# Substitutions in an antibody Fv against the toxin RelE

The target is the addiction module toxin RelE from Campylobacterota.

Target sequence: MAKIEYIPNFAKKIKKLNKKNKNLLNDIKELVKVLEKEPTTGIFLGNDIYKIRIANSSKHIGKRGGFRVITYYVDENEIIYLIEMYEKNSIENISIKKLTEIIEKEIINN

Starting Fv, numbered sequentially along each chain: VH: QVQLQHSGGGLEQPGGSLRISCAASGFFFRIQRMSWVRQAPGKGLQWVSTISGRTGAAHYADSVRGRFTVSRDTSKNMVYLQMNSLRVEDTALYYCVKVGYNQSFWGQGTLVTVSS VL: DIQMTQSPATLSVSPGETVTLSCRASQSVSSRLAWYRHKAGQAPMILVSGASIRGSGAPARFSGSGYGTEFTLTITSLQSEDFAVYYCLQYYTSPWTFGQGTKVEVK

A model of the two together, with the target as the first chain:
């Protein structure tokens, strides 16, 4: 099974989202179970980056209206990095360019 | 889109040398491993070499160890295979390969012919 | 090096048949086993990785199973594009090694 790593950017987003979503950690726990079994779950965005939709159980919202999680997969090490997390319709939607910058700073050039 | 573009190849004499190259794009080249696979005429696929992403460590099939060197230039996103002390049995179509979890991406291949 | 042995060497079958290809490792490769379909003039296509995980873009008619030293690829309802050579690859330890191939040809 692949190893899950949280990067600093993701940790910050969890901390903020948890203030408004009391059951967030259970939603993330379920996501981790899915990813450990199927590392490339979600929509491929290029550059080994994936977007996965998950439910917001705190607000009883299903996957289509819940959260988006961005992951990055490293084949040689079989590591899945959790990169970014946001709500659907958030003005904090993140561009591919910004995702690339985060990955380079926090993973590649670390 | 992952793209792997070959260059080099051609005809050499036994005992000669040749370098083949692969230009990569569409992924974070510096931390992803790259591999060379070959297929001799009428034969199956043979793994030749792998270069580790982050560490740059190289691994080789027994048949080429000591004669071939895999290397990379991360500033240019290039992978190289330096082939020394060539033998007739090194004649093959050489592929540059990037392997993902459940995907693989192969270049178009470049032909190396070793003949007296 | 880990030797990979495929059987049969050649399989003559008709379109629409279900076939099973075998791959045996000389020592355990855990689940680090991939299957490729290779048609002449084209790059190999990954069908299965991790012994049983269907490759991205691989048709649903392909399925893999096995663990350790014994592995199989099953093709249900064989299509015209499936007449090709099939390779297993162990990627458990360096050097990675392919099996010698199984040729699937029209009867």
């Amino acid at each position: 099974m692949a190893k899950i790593e949280y990067i600093p950017n993701f940790a910050k987003k969890i901390k903020k989202l948890n203030k408004k979503n009391k059951n967030l950690l259970n939603d993330i726990k379920e996501l981790v179970k899915v990813l450990e079994k199927e590392p490339t779950t979600g929509i491929f965005l290029g550059n080994d980056i994936y977007k996965i939709r998950i439910a917001n159980s705190s607000k009883h919202i299903g996957k289509r209206g819940g959260f988006r999680v961005i992951t990055y997969y490293v084949d040689e090490n079989e590591i899945i990095y959790l990169i970014e997390m946001y709500e659907k319709n958030s003005i904090e939607n993140i561009s591919i360019k910004k995702l690339t910058e985060i990955i380079e700073k926090e993973i590649i050039n670390n | 889109q992952v793209q792997l573009q070959h260059s080099g190849g051609g005809l050499e004499q036994p005992g000669g040398s040749l370098r083949i190259s692969c230009a990569a794009s569409g992924f974070f080249f510096r931390i992803q491993r790259m591999s060379w696979v070959r297929q001799a005429p009428g034969k199956g696929l043979q793994w030749v070499s792998t270069i580790s992403g982050r560490t740059g460590a190289a691994h080789y099939a027994d048949s080429v160890r000591g004669r071939f060197t895999v290397s990379r230039d991360t500033s240019k996103n290039m992978v190289y295979l330096q082939m020394n002390s060539l033998r007739v049995e090194d004649t093959a179509l050489y592929y540059c390969v990037k392997v993902g979890y459940n995907q693989s991406f192969w270049g178009q291949g470049t032909l190396v012919t070793v003949s007296s | 090096d880990i030797q990979m042995t495929q059987s049969p060497a050649t399989l003559s079958v008709s379109p629409g048949e279900t076939v099973t290809l075998s791959c045996r490792a000389s020592q355990s490769v855990s689940s680090r086993l991939a299957w490729y379909r290779h048609k002449a003039g084209q790059a190999p296509m990954i069908l299965v990785s991790g012994a049983s995980i269907r490759g991205s873009g691989a048709p649903a008619r392909f399925s893999g199973s096995g663990y350790g030293t014994e592995f199989t690829l099953t093709i249900t309802s064989l299509q015209s594009e499936d007449f090709a050579v099939y390779y297993c690859l162990q990627y458990y330890t360096s050097p990675w090694t392919f099996g010698q191939g199984t040729k699937v040809e029209v009867k």

All structures and effects on binding described here are computed, not measured.

## 1. Light-chain S94R

With light-chain S94R in CDR-L3, the modelled interaction gets weaker. The serine has no consistent contact with RelE, and the arginine variant cannot be placed reliably on the target, so the contacts do not explain the loss. A position that looks idle is not necessarily free to change. The starting design remains the running best.

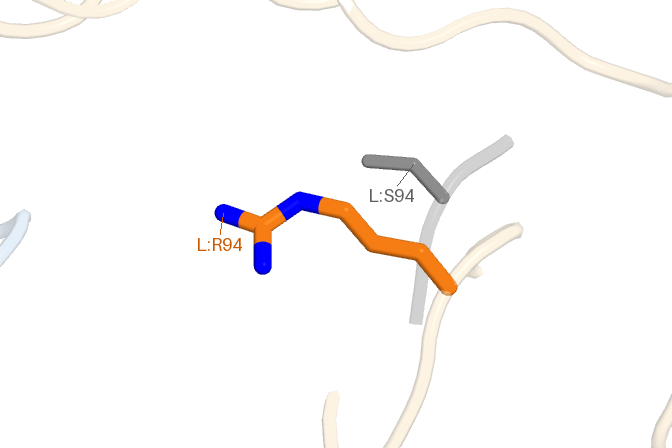
Light-chain S94R, with the old side chain in gray and the new one in orange; target residues, blue in close-ups, are too distant to appear here. Each close-up shows one of several predicted models, with close polar atoms joined by dashes; some don't hold up in repeat predictions, and the text doesn't count them.

## 2. Heavy-chain G100S / light-chain R32L

Pairing heavy-chain G100S in CDR-H3 with light-chain R32L in CDR-L1 makes the modelled interaction much weaker. The glycine only grazes target D75, while the arginine forms a salt bridge with target E78. Leucine cannot supply that charge, and serine could crowd a spot where glycine fits. The variant has no dependable binding arrangement to inspect, and either substitution could be responsible.

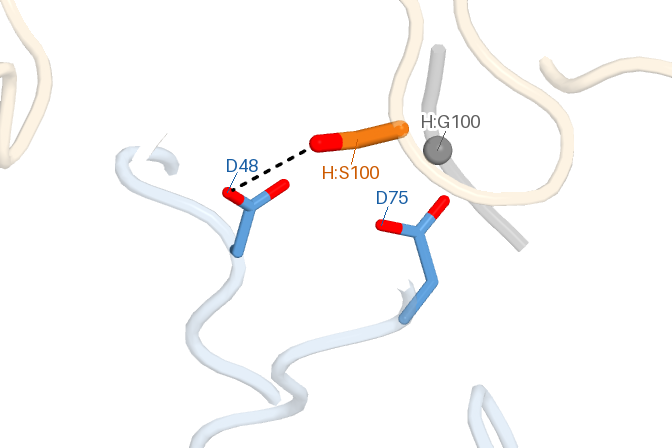
Heavy-chain G100S beside target D48 and D75.

## 3. Heavy-chain I31K / light-chain R32S

This variant combines heavy-chain I31K in CDR-H1 with light-chain R32S, and the modelled interaction again gets far weaker. The isoleucine rests against target Y72 and I108, a hydrophobic surface where burying a charged lysine would probably be costly. The light-chain substitution also removes the charge that pairs with target E78. No convincing complex emerges, and the two effects cannot be separated.

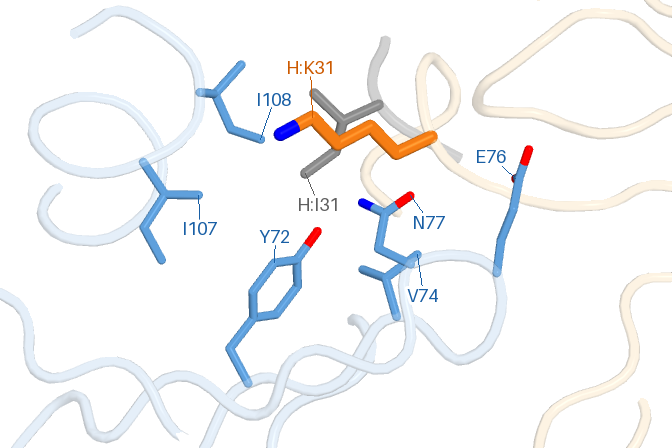
Heavy-chain I31K among target Y72, V74, I107 and I108.

## 4. Heavy-chain R33I

On its own, heavy-chain R33I in CDR-H1 greatly weakens the modelled interaction. The arginine makes a salt bridge with target D75 and lies against target E76. With isoleucine, the placement of the Fv becomes uncertain. A likely reason is that a nonpolar side chain screens these carboxylates from water without offering them a polar partner.

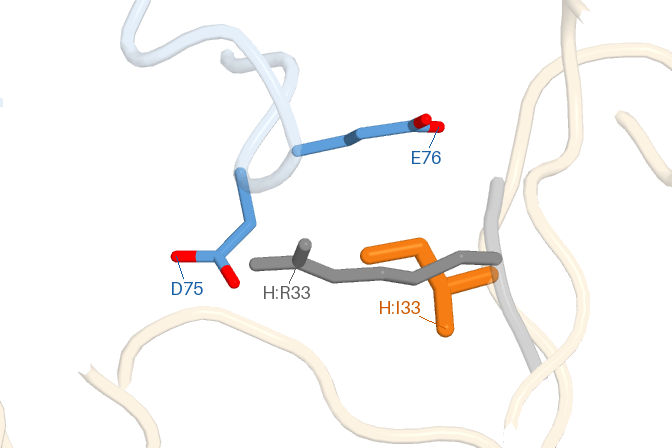
Heavy-chain R33I next to target D75 and E76.

## 5. Heavy-chain I31Q/Y101I

The modelled interaction gets much weaker with heavy-chain I31Q/Y101I. In the running best, heavy-chain I31 sits against target Y72 and I108, and heavy-chain Y101 in CDR-H3 covers target P39, T40 and Y73. The variant alters both patches at once and yields no trustworthy complex, so this result cannot assign blame. The starting design still stands.

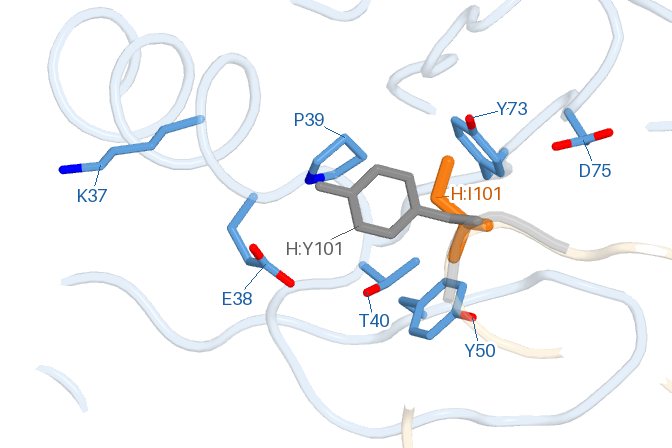
Heavy-chain Y101I superimposed on the earlier design's pose, near target P39, T40 and Y73.

## 6. Heavy-chain R33S

Heavy-chain R33S makes the modelled interaction stronger, and this variant becomes the running best. The salt bridge with target D75 gives way to two hydrogen bonds to the same residue, one from the serine's backbone and one from its hydroxyl.

The rest of CDR-H1 responds too. Heavy-chain F28 gains a backbone hydrogen bond to target N47, and heavy-chain Q32 bonds to target Y72 and the backbone of target D75. In CDR-H2, heavy-chain S52 loses its hydrogen bond to target E76. Serine plausibly lets CDR-H1 settle closer than arginine does while still satisfying the carboxylate, which isoleucine cannot do.

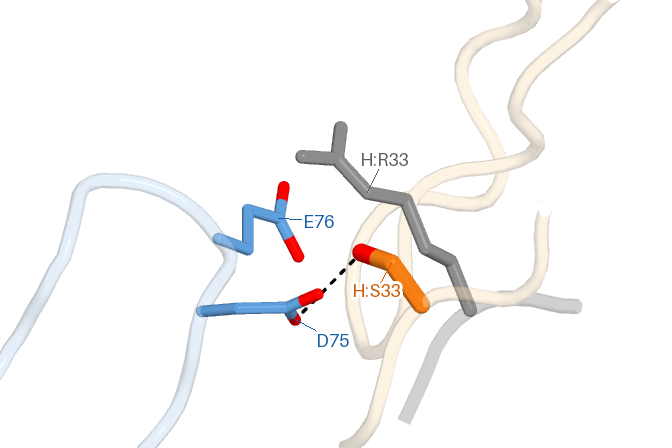
Heavy-chain R33S with target D75 and E76.

## 7. Heavy-chain S33A

Trimming the new serine with heavy-chain S33A leaves the modelled interaction far weaker. Alanine has the same backbone but lacks the hydroxyl that bonds to target D75, and the Fv no longer finds a well-defined position. Small size alone seems insufficient, which points to the hydroxyl as important. Serine stays.

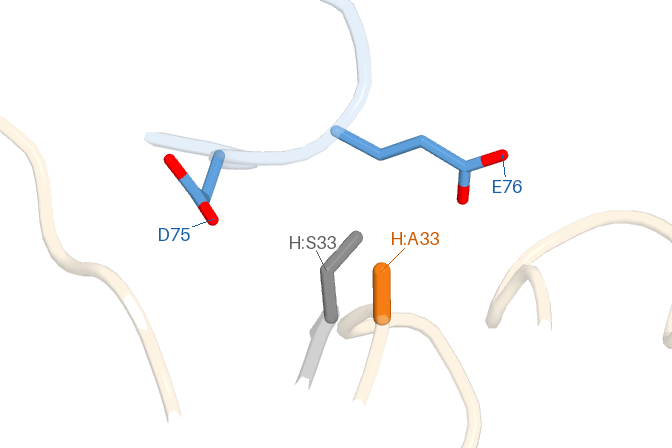
Heavy-chain S33A facing target D75 and E76.

## 8. Heavy-chain S52T

With heavy-chain S52T in CDR-H2, the modelled interaction gets stronger. Serine merely rests against target E76, whereas threonine keeps that contact and adds a hydrogen bond. Its extra methyl group may help orient the hydroxyl. Farther away, heavy-chain Y101 gains a hydrogen bond to the backbone of target P39, so the benefit may not be entirely local. The running best now carries heavy-chain R33S/S52T.

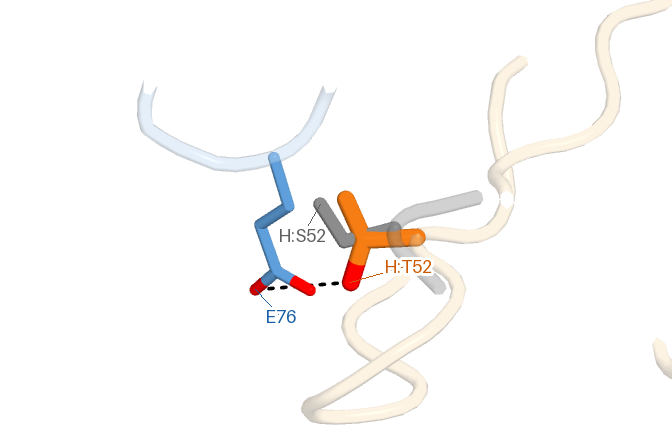
Heavy-chain S52T alongside target E76.

## 9. Heavy-chain R54I

Heavy-chain R54I, also in CDR-H2, makes the modelled interaction much weaker and is not kept. The arginine hydrogen-bonds to target Y81 through its side chain and to target E76 through its backbone. Isoleucine cannot make the first bond, and its branching near the backbone might disturb the second. That remains an inference, since the variant's binding geometry is unresolved.

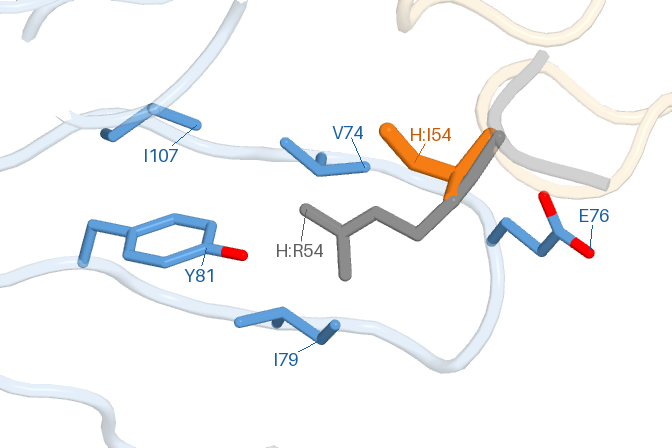
Heavy-chain R54I overlaid on the earlier design's pose, with target V74, E76, I79 and Y81.

## 10. Heavy-chain T52W/G100N

The double substitution heavy-chain T52W/G100N strengthens the modelled interaction, and both changes enter the running best. Tryptophan lies against target E76 but gives up threonine's hydrogen bond. In CDR-H3, where glycine hardly reaches target D48 and Y73, asparagine hydrogen-bonds to target D48 and Y50 and presses against target Y73. An amide can both donate and accept hydrogen bonds, which suits a carboxylate and a tyrosine hydroxyl.

Neighbouring contacts shift as well. Heavy-chain N102 switches its hydrogen bond from target Y50 to T40, and light-chain I53 meets target E38. Heavy-chain Y101 loses its contact with target Y50 and its bond to the target P39 backbone. The contacts suggest asparagine contributes more, but this variant does not isolate it.

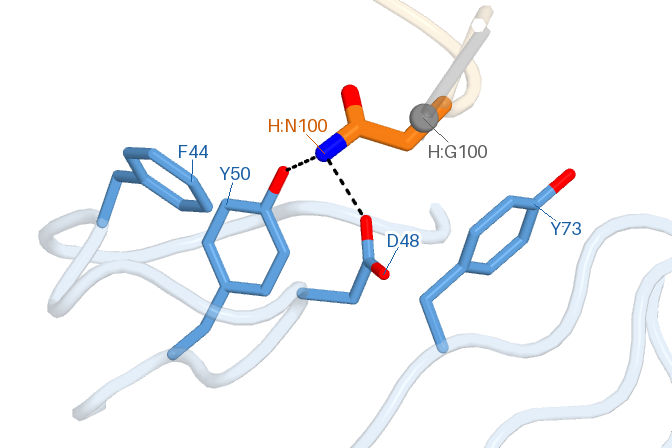
Heavy-chain G100N amid target F44, D48, Y50 and Y73.

## 11. Heavy-chain R54T/F105L

Under heavy-chain R54T/F105L, the modelled interaction gets far weaker. In the running best, the arginine leans on target V74 and makes a backbone hydrogen bond to target E76, while the CDR-H3 phenylalanine meets target F44. Both replacements are smaller and could leave gaps, but no reliable complex is predicted to check this against. Neither is carried forward.

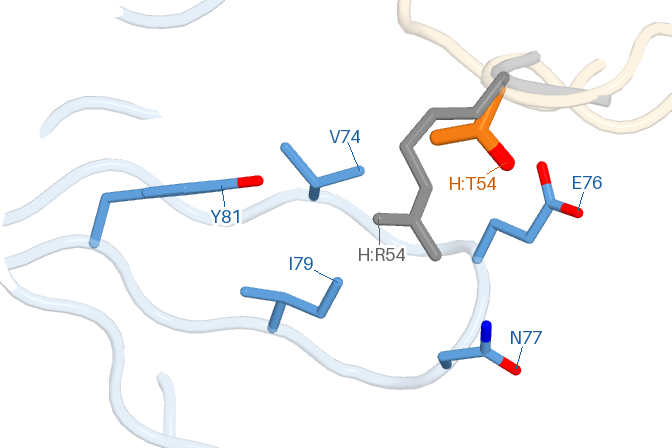
Heavy-chain R54T placed on the earlier design's pose, near target V74, E76 and Y81.

## 12. Heavy-chain W52G

Heavy-chain W52G leaves the modelled interaction essentially unchanged. Tryptophan lies against target E76 and glycine only brushes it, so the large ring apparently adds little net benefit. This supports the idea that heavy-chain G100N drives the gain in variant 10. The running best keeps its tryptophan.

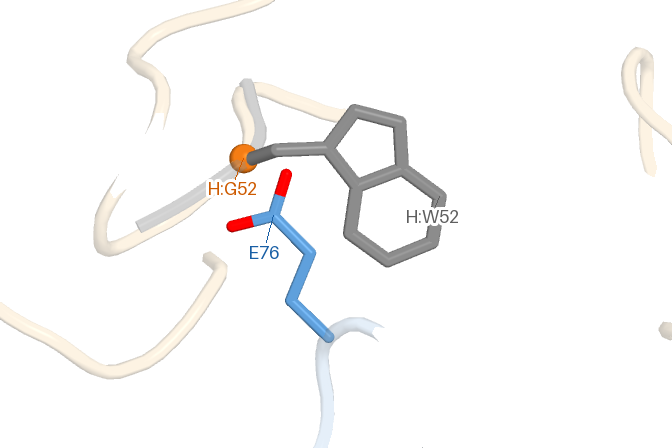
Heavy-chain W52G beside target E76.

## 13. Heavy-chain T55G/Y101W

Combining heavy-chain T55G/Y101W weakens the modelled interaction sharply. The CDR-H2 threonine holds target E76 through close packing and through backbone and side-chain hydrogen bonds, and glycine retains only a faint contact. In CDR-H3, tryptophan keeps tyrosine's contacts with target P39 and Y73 but trades target T40 for E38. Heavy-chain W52 also picks up target D75. The loosened hold on target E76 is a plausible cause, though the bulkier ring may contribute. Both substitutions are dropped.

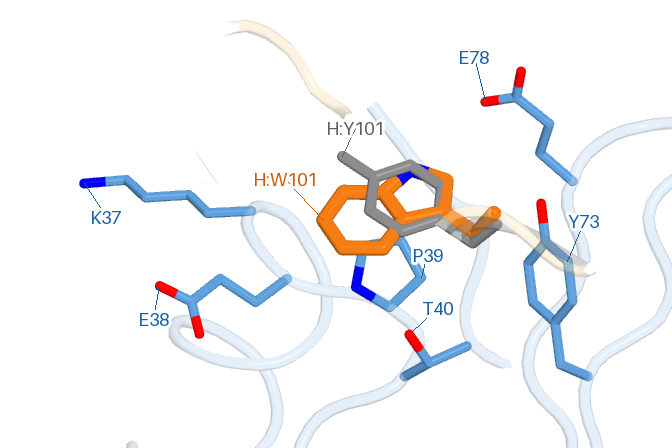
Heavy-chain Y101W near target E38, P39, T40 and Y73.

## 14. Heavy-chain G53R/R54K

With heavy-chain G53R/R54K in CDR-H2, the modelled interaction becomes much weaker, so the running best is unchanged. The new arginine gains a salt bridge and a backbone hydrogen bond to target E76, which glycine scarcely contacts. The lysine, however, loses the old arginine's packing against target V74 and its backbone bond to target E76.

Three more hydrogen bonds disappear: heavy-chain F28 to target N47, heavy-chain R30 to the target I108 backbone, and heavy-chain T55 to target E76. The new charge pair apparently cannot make up for disruption across two loops.

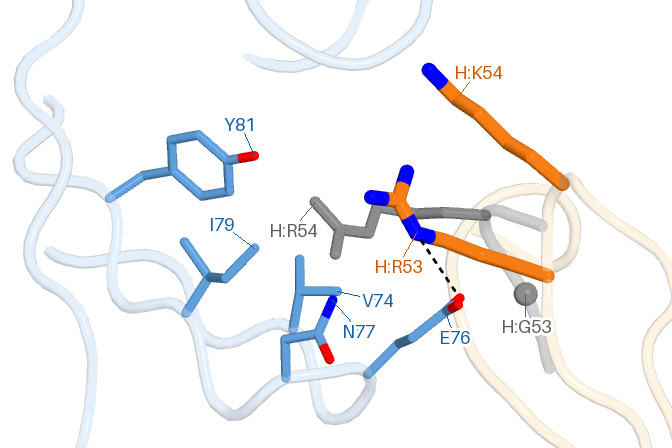
Heavy-chain G53R/R54K with target V74, E76 and Y81.

## 15. Heavy-chain Y101I/Q103R

Heavy-chain Y101I/Q103R in CDR-H3 makes the modelled interaction stronger, and both substitutions are kept. Isoleucine covers target P39, T40 and Y73 as tyrosine does, so an aromatic ring seems unnecessary. Arginine preserves glutamine's contact with target F44 but not its hydrogen bond to target Y50. Heavy-chain N102 now rests against target T40 instead of bonding to it, and light-chain I53 moves from target E38 to P39.

These contacts do not clearly explain the gain, and neither substitution can claim it alone. The tolerance for isoleucine does cast suspicion on heavy-chain I31Q in variant 5, although the background differs.

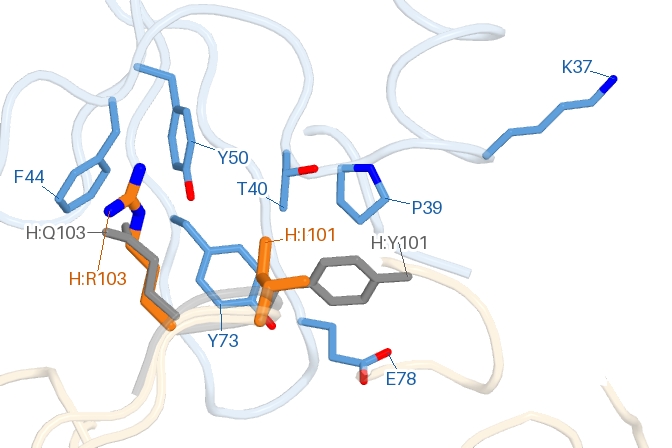
Heavy-chain Y101I/Q103R with target P39, T40, F44, Y50 and Y73.

## The final design and what RelE wants

The overall best is variant 15, carrying heavy-chain R33S/S52W/G100N/Y101I/Q103R and the original light chain. Its modelled interaction is far stronger than the starting design's, and its interface is predicted with confidence.

Final sequence: VH: QVQLQHSGGGLEQPGGSLRISCAASGFFFRIQSMSWVRQAPGKGLQWVSTIWGRTGAAHYADSVRGRFTVSRDTSKNMVYLQMNSLRVEDTALYYCVKVNINRSFWGQGTLVTVSS VL: DIQMTQSPATLSVSPGETVTLSCRASQSVSSRLAWYRHKAGQAPMILVSGASIRGSGAPARFSGSGYGTEFTLTITSLQSEDFAVYYCLQYYTSPWTFGQGTKVEVK

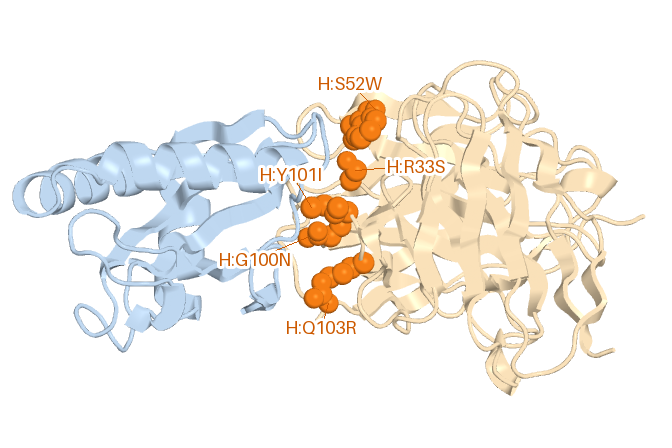
The whole final complex, with RelE in pale blue, the Fv in pale orange and the side chains that differ from the start as orange spheres.

The predictions favor a mostly heavy-chain interface with hydrophobic side chains on two patches. Heavy-chain F28 and I31 cover target Y72 and the helix bearing target I103, I107 and I108, while heavy-chain I101 covers target P39, T40 and Y73.

Around the acidic loops, they favor compact hydrogen-bonding side chains: heavy-chain S33 for target D75, heavy-chain T55 for target E76, and heavy-chain Q32 and N100 for target D48. Salt bridges persist from heavy-chain K98 to target D48 and from light-chain R32 to target E78. Heavy-chain position 52 tolerates very different sizes.

The predictions argue against nonpolar residues at heavy-chain position 33 and against replacing heavy-chain R54. They also disfavor polar residues at heavy-chain position 31 and the loss of heavy-chain T55 or light-chain R32, though that evidence comes only from paired substitutions. Acidic as this site is, extra positive charge does not reliably improve predicted binding, and a short, well-placed hydrogen-bond donor can do better.